# A minibinder against an OmpR-family response regulator

The target was an OmpR-family DNA-binding response regulator from Bacteroidota.

Target sequence: MKTLLIAENNSDFAYVVEWHFQQKGMRVFTAASGKKALELYHTHSPNIVLLDISLDDDIDGKEVARRIRAKDKYTPILFMSGESKSPADVVEGFDIGCNFFLKKPVTIEEIEAHINTLQNTKSSQLVYKISGVIFNTENRTLSFDGKTEYLTEKETKVLQILADYLNNVVELQTILDNVWNGELSEESLRNNISSLRKKLASANLNIKTIKNKGYMLNDAG

Starting binder sequence: MLEELKEVYEELKREEGSFSPEDKEKFYSLELLYEQFKKHRDEEGLRTAIERLKRFREELRRQ

Co-folded model of the target and the binder:
Amino acid sequence: MKTLLIAENNSDFAYVVEWHFQQKGMRVFTAASGKKALELYHTHSPNIVLLDISLDDDIDGKEVARRIRAKDKYTPILFMSGESKSPADVVEGFDIGCNFFLKKPVTIEEIEAHINTLQNTKSSQLVYKISGVIFNTENRTLSFDGKTEYLTEKETKVLQILADYLNNVVELQTILDNVWNGELSEESLRNNISSLRKKLASANLNIKTIKNKGYMLNDAG
Amino acid sequence: MLEELKEVYEELKREEGSFSPEDKEKFYSLELLYEQFKKHRDEEGLRTAIERLKRFREELRRQ
Repeated sequence: MKTLLIAENNSDFAYVVEWHFQQKGMRVFTAASGKKALELYHTHSPNIVLLDISLDDDIDGKEVARRIRAKDKYTPILFMSGESKSPADVVEGFDIGCNFFLKKPVTIEEIEAHINTLQNTKSSQLVYKISGVIFNTENRTLSFDGKTEYLTEKETKVLQILADYLNNVVELQTILDNVWNGELSEESLRNNISSLRKKLASANLNIKTIKNKGYMLNDAG
Repeated sequence: MLEELKEVYEELKREEGSFSPEDKEKFYSLELLYEQFKKHRDEEGLRTAIERLKRFREELRRQ
């Protein structure tokens, strides 16, 4: 289930946004202050964050985003502002690492369209068919030569990002950030790569280590 | 409940031209509530929309 955090001090706006996304099958957390937003972020690890810049004087939406980005470079952040956007405000938001700005008044449909876009850039395919290997991310299986290998959740996520960039290097930090939100060491990634290599041992796919950069799934063309 | 919601909303909408910029912004959020629950007719949502619209109306009258 996808999780949305909304930081908005206008209770009527927060209520309608929360209701809408709950009807779409999301779990929604709302905060009326920056302090509460950070608390909910740390407790629930949401998949996407919607921030009103004008929360309160202590911790506004920009400061919430800054604190999130200090440890988390990947969770999508969408800003909302009721003020005229200046070029400086837009530049500051992107320097902090937000993904989009929306100027109020904004419709629920506009918010949904941007949320859908941000979520779709992280997952592109359920099934990969590469060089006679069928990789099913939903069932977490690899099938080839009449055999089926089962994958863990982490193995599936690692292989998926490599398959999305087939025959291209995926940098080490990119894999860590997308699969572990940057919270785990390289050791966990190395263990998953080792396991995947064993499960692919007789297939025409291999995972190459690219020294000082990362990993690449190669179809041995 | 839908008729009550429409009545309160239309009263406020007719007065919108006289709202301050701040009250127009607050009213926009209530318009979203109105449109959402008019369309979906969720009973709890309709009740909430009516209450919030009436509260806003009372706040305006205190000015």

All structures and binding outcomes described here were predicted by computation, and none was measured.

## Around target Asp12 and the neighbouring hydrophobic surface

The first candidate, p.Arg52Glu, was expected to reduce affinity sharply. Arg52, in the binder's third helix, had formed a salt bridge with target Asp12, hydrogen-bonded to the backbone of target Ser11 and rested against target Tyr15. With glutamate, no reliable complex was predicted, plausibly because an attraction to Asp12 had become a repulsion.

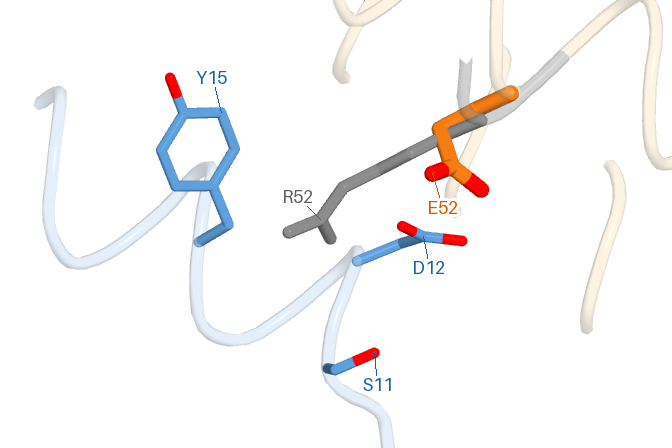
The p.Arg52Glu site, with the old side chain in gray, the new one in orange and target Ser11, Asp12 and Tyr15 in blue. These views use one predicted model apiece and draw its polar contacts as dashes; the text goes by what most predictions agree on, which may be fewer bonds.

For p.Tyr28Met + p.His40Gln + p.Arg52Trp, a large reduction in affinity was predicted. In the binder's second helix, Tyr28 had lain against target Pro105 and hydrogen-bonded to the backbone of target Val106, while His40 had met target Trp19. Methionine lacks the hydroxyl and tryptophan the positive charge, but the bound arrangement was uncertain and no mutation could be blamed alone.

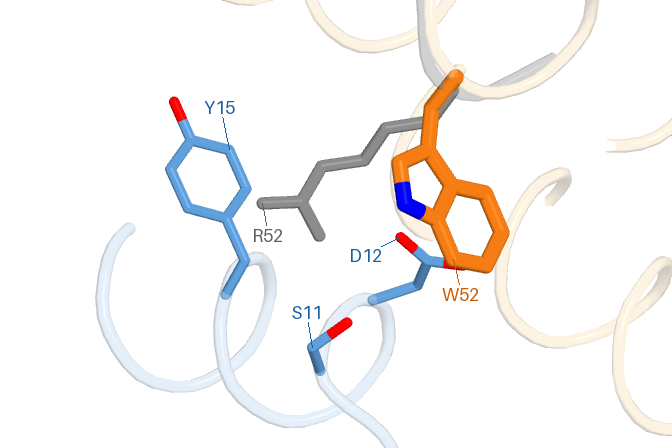
Mutation p.Arg52Trp, laid onto the earlier design's pose, beside target Ser11, Asp12 and Tyr15.

The combination p.Tyr28Ala + p.Leu32Ala + p.Leu33Met was expected to reduce affinity greatly. Along the second helix, binder Leu32 had covered target Phe13 and Val16, and binder Leu33 had touched target Asp12, Tyr15 and Val16. The alanines probably removed too much nonpolar surface, although no dependable complex emerged to confirm this.

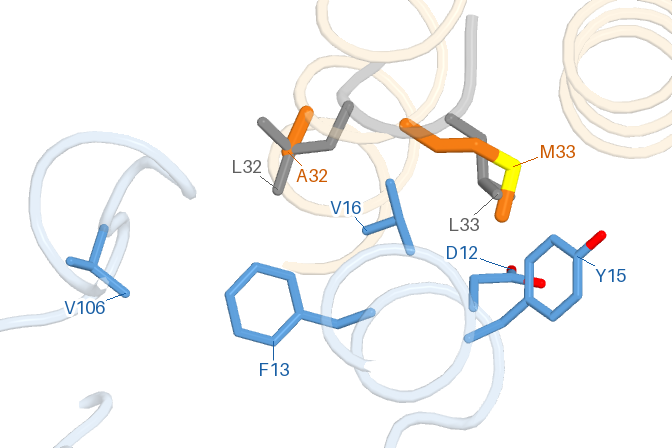
Mutations p.Leu32Ala + p.Leu33Met near target Phe13, Tyr15 and Val16.

With p.Arg52Thr, expected affinity fell steeply. The binder could no longer be placed with confidence, even though threonine brings no negative charge toward target Asp12. Repulsion was therefore not needed for a large loss, which suggested that arginine's reach and positive charge mattered in themselves.

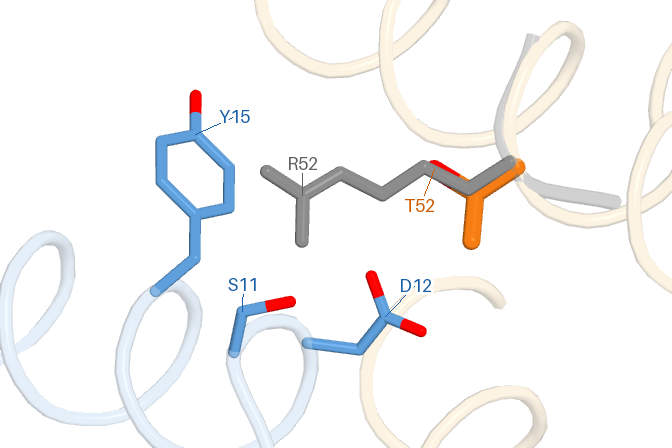
The p.Arg52Thr site with target Ser11, Asp12 and Tyr15.

The candidate p.Leu30Tyr + p.Leu32Tyr + p.Phe37Arg + p.Thr48Asp was predicted to reduce affinity severely. Binder Leu30 had adjoined target Asp12, binder Phe37 had lain against target Tyr15 and Trp19, and binder Thr48 had also met Tyr15. Crowding from the larger rings or new charges beside an aromatic patch could have been responsible, but no trustworthy structure distinguished these possibilities.

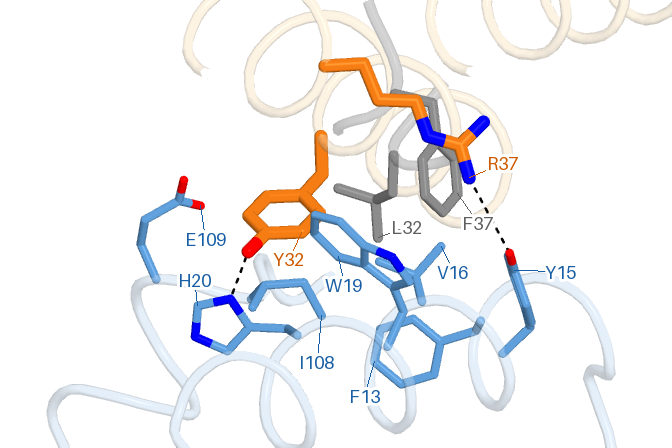
Mutations p.Leu32Tyr + p.Phe37Arg near target Phe13, Tyr15, Val16 and Trp19.

## The binder's first helix and the rim at target Tyr15

Expected affinity was essentially unchanged by p.Gly17Pro. This position in the binder's first helix made no persistent contact with the target as either glycine or proline. The starting sequence remained the working design.

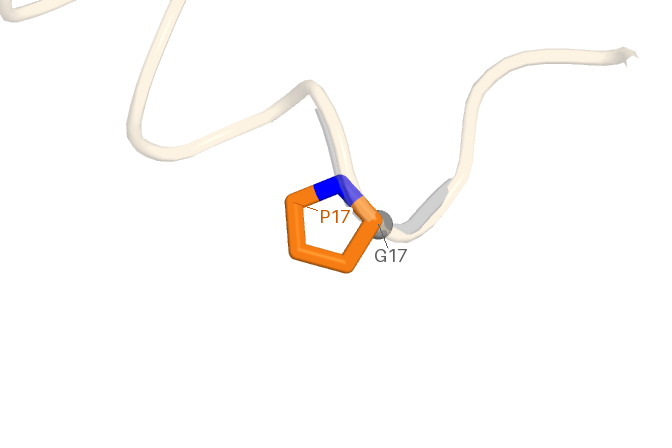
The p.Gly17Pro site, with the old binder laid onto the new pose and no target residue close enough to draw.

The mutation p.Thr48Glu was expected to enhance affinity, and it entered the working design. From the third helix, both threonine and glutamate leaned against target Tyr15. The longer side chain may have met the ring more comfortably while leaving its charge in water, but the contacts themselves did not explain the gain.

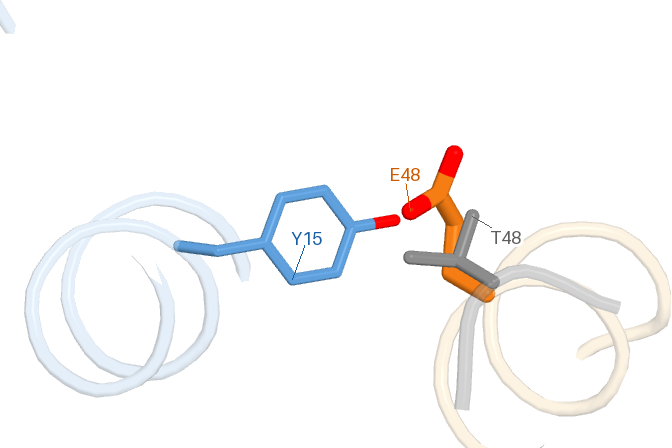
Mutation p.Thr48Glu beside target Tyr15.

Against this new working design, p.Glu25Thr + p.Glu44Tyr + p.Glu48Met was expected to reduce affinity markedly. Binder Glu25 had made no lasting contact, Glu44 had only grazed target Tyr15, and Glu48 had rested on it. All three mutations removed negative charge, yet such modest contacts gave no clear reason why the complex became uncertain.

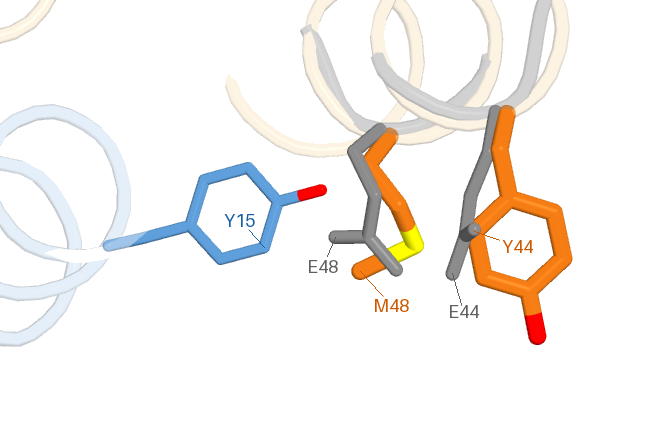
Mutations p.Glu44Tyr + p.Glu48Met, laid onto the earlier design's pose, with target Tyr15.

A reduction in affinity was predicted for p.Glu48Val. Valine still touched target Tyr15, and binder Leu32 even regained contact with target Val16. The preference for glutamate in this background thus had no evident basis in the contacts, and Glu48 stayed.

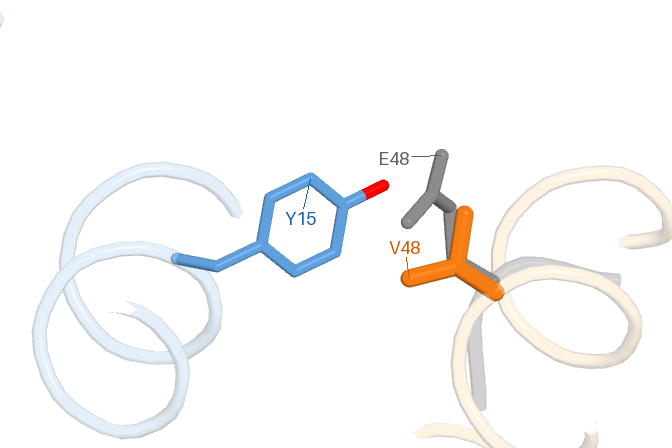
The p.Glu48Val site next to target Tyr15.

## The target's Pro105 loop and Trp19 patch

The set p.Tyr28Phe + p.Phe37Trp + p.Asp42Ala + p.Arg52Phe was expected to reduce affinity drastically. It removed the hydroxyl suited to bonding with target Val106 and the charge paired with target Asp12. It also reshaped binder Phe37 and the loop residue Asp42, both neighbours of target Trp19. No convincing complex was obtained, and these effects could not be separated.

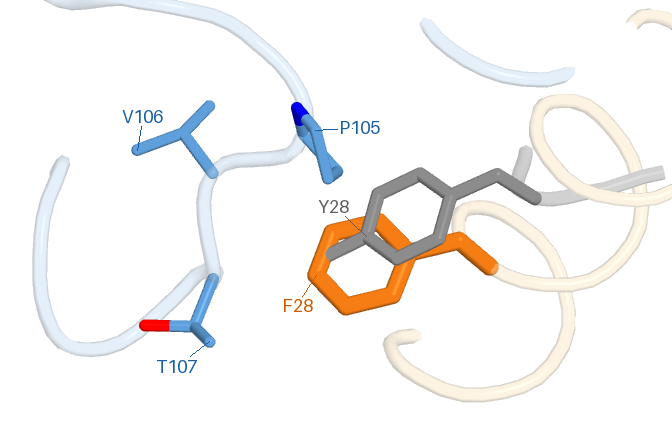
Mutation p.Tyr28Phe with target Pro105, Val106 and Thr107.

Predicted affinity dropped far below that of the working design with p.Glu25Leu + p.Phe37Met + p.Glu48Trp. A flexible chain replaced the binder ring that had met target Tyr15 and Trp19, and a bulky indole replaced the glutamate beside Tyr15. Either might have disturbed the aromatic patch, but the binding geometry was unresolved and a role for binder Leu25 could not be excluded.

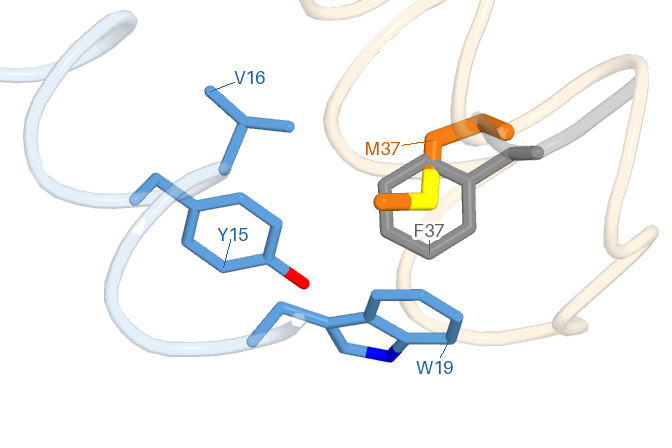
The p.Phe37Met site with target Tyr15, Val16 and Trp19.

On its own, p.Tyr28Met was expected to reduce affinity. Methionine preserved the contact with target Pro105 but lost the hydrogen bond to the Val106 backbone. Nearby, binder Leu32 picked up target Val16 and Ile108, while binder Leu33 left target Tyr15. Nonpolar contact apparently could not replace a ring carrying a well-aimed hydrogen-bonding group.

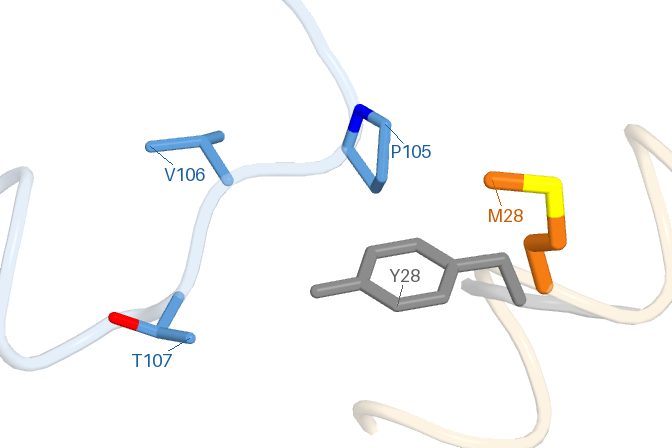
Mutation p.Tyr28Met beside target Pro105, Val106 and Thr107.

Lower affinity was expected from p.Gln36Met + p.Asp42Glu + p.Glu44Gln. In the second helix, Met36 still lay against target Val16 and Trp19 but lacked glutamine's hydrogen bond to target His20. Binder Glu42 only brushed Trp19, and Gln44 made no stable contact. Binder Leu32 gained target Val16 as Leu33 lost target Asp12. The missing hydrogen bond was a plausible contributor, though it was not tested alone.

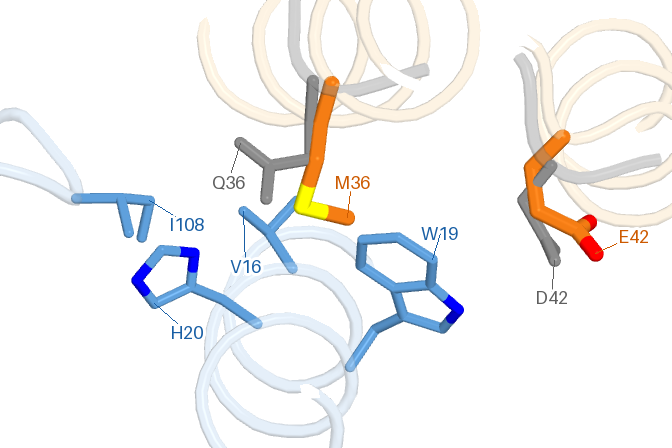
Mutations p.Gln36Met + p.Asp42Glu with target Val16, Trp19, His20 and Ile108.

The candidate p.Tyr28Ile was predicted to reduce affinity. The shorter, branched side chain scarcely reached target Pro105 and made no hydrogen bond to Val106, while binder Leu33 lost its hold on target Tyr15 and Val16. As with methionine, hydrophobicity alone seemed insufficient here, and Tyr28 was retained.

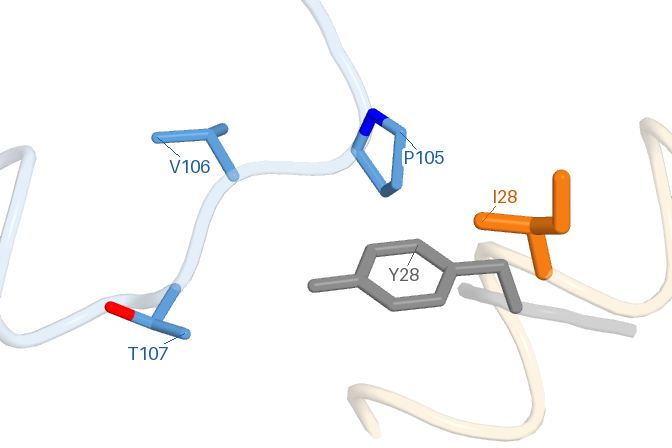
The p.Tyr28Ile site with target Pro105, Val106 and Thr107.

## Along the binder's second helix

Together, p.Pro21Lys + p.Ser29Gly + p.Gln36Tyr were expected to enhance affinity, and all three joined the working design. Binder Tyr36 kept the contacts with target Val16 and Trp19 and the hydrogen bond to His20, while its ring also settled against target His20 and Ile108. Binder Gly29 gave up serine's hydrogen bond to target Asn10, which bonded instead to the backbone of binder Glu25. Lys21 had no consistent partner at this stage.

Elsewhere, binder Tyr28 gained target Phe13 and Lys104, whereas binder Leu33 and His40 lost target Tyr15 and Trp19, respectively. Tyrosine may have filled more space and glycine allowed a closer approach, but neither effect was isolated.

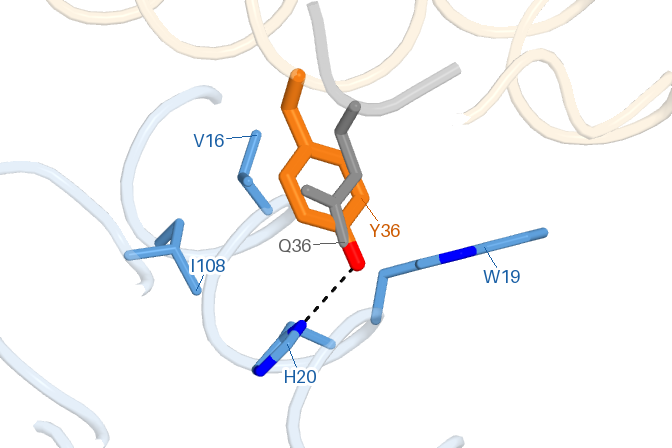
Mutation p.Gln36Tyr among target Val16, Trp19, His20 and Ile108.

A large loss of affinity was predicted for p.Leu33Ala + p.Phe37Leu + p.Lys39Met + p.Arg52Ser. In the working design, binder Lys39 and Arg52 had formed salt bridges with target Glu109 and Asp12, respectively. The candidate removed both charges and shrank side chains that had covered target Val16, Tyr15 and Trp19. These combined losses probably explained why no well-defined complex appeared.

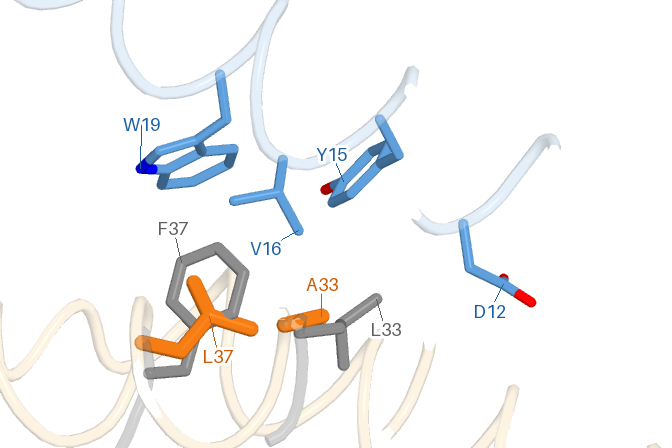
Mutations p.Leu33Ala + p.Phe37Leu, laid onto the earlier design's pose, with target Asp12, Tyr15, Val16 and Trp19.

The combination p.Leu32Val + p.Leu33Met + p.Asp42Pro + p.Glu48Val was expected to enhance affinity and became the working design. Binder Met33 spanned target Asp12, Tyr15 and Val16, where leucine had by then reached only Val16. The other positions kept their target partners: Phe13 and Ile108 for Val32, Trp19 for Pro42, and Tyr15 for Val48.

Methionine's reach and a loop stiffened by proline were both possible reasons. Because p.Glu48Val alone had lowered predicted affinity, its cost was presumably either outweighed or absent in this setting.

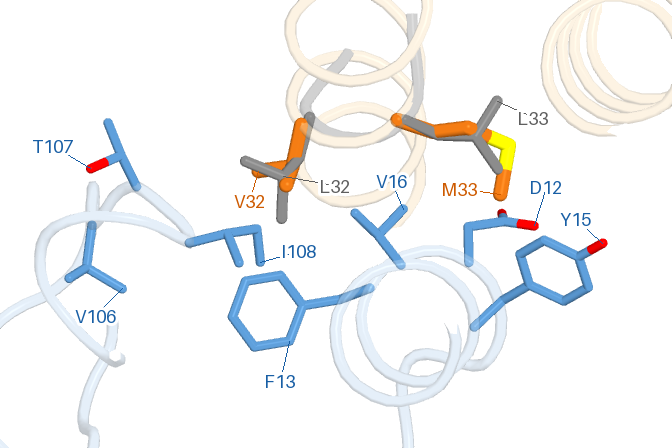
Mutations p.Leu32Val + p.Leu33Met with target Asp12, Phe13, Tyr15, Val16 and Ile108.

With p.Tyr28Phe + p.Val48Phe + p.Arg52Tyr, affinity was expected to fall sharply, and the working design stood. Binder Phe28 lacked the hydroxyl for target Val106, Tyr52 could not form a salt bridge with target Asp12, and Phe48 added bulk near target Tyr15. Any of these might have contributed, as the binder could not be reliably positioned.

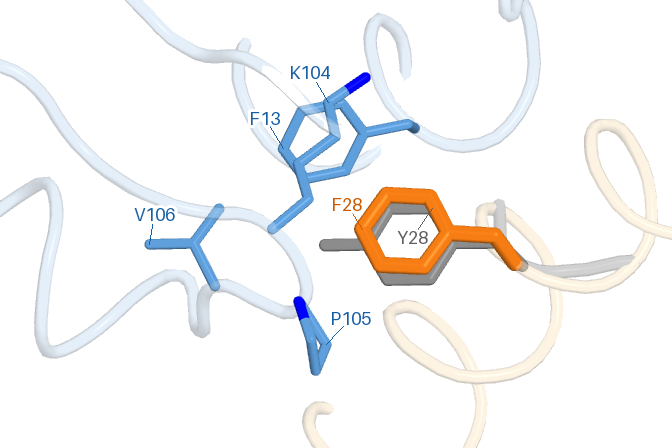
The p.Tyr28Phe site with target Phe13, Lys104, Pro105 and Val106.

## The interface as a whole

The best design differed from the start by p.Pro21Lys + p.Ser29Gly + p.Leu32Val + p.Leu33Met + p.Gln36Tyr + p.Asp42Pro + p.Thr48Val. These mutations were together expected to enhance affinity greatly, and the interface was modelled with confidence. In it, binder Lys21 formed a salt bridge with target Glu83, which also lay close to the like charge of binder Glu25.

Final binder sequence: MLEELKEVYEELKREEGSFSKEDKEKFYGLEVMYEYFKKHRPEEGLRVAIERLKRFREELRRQ

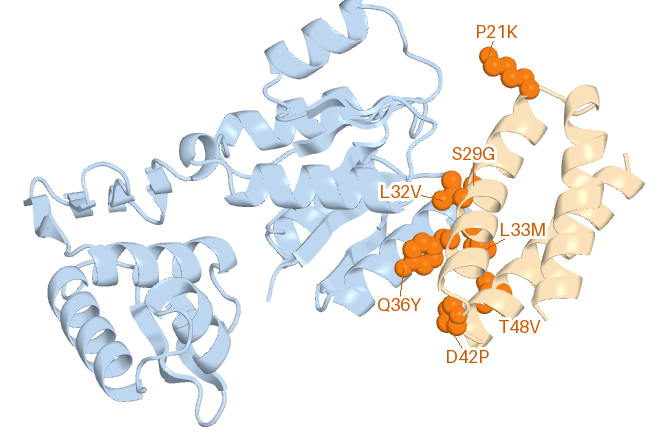
The whole final complex, with the target in pale blue, the binder in pale orange and side chains that differ from the start as orange spheres.

The predictions favored a hydrophobic helical face bordered by specific polar contacts. At its centre, binder Val32 and Met33 covered target Phe13, Val16 and Ile108, and the ring of binder Phe37 met target Tyr15 and Trp19. Tyrosines at binder positions 28 and 36 each combined a broad surface with a hydrogen bond, to the target's Val106 backbone and His20, respectively. Long, positive side chains matched the target's acids: Arg52 with target Asp12 above all and, on less direct evidence, Lys39 with Glu109 and Lys21 with Glu83. Glycine was accommodated at binder position 29 and proline at 42, while the preference at 48 was less clear, with glutamate favored in single comparisons.

The predictions argued most clearly against replacing binder Arg52 or Tyr28, since every candidate that did so lost expected affinity. They also disfavored replacing Phe37, trimming position 32 or 33 to alanine, and removing the hydrogen-bonding group at 36, although those mutations were seen only in combination with others.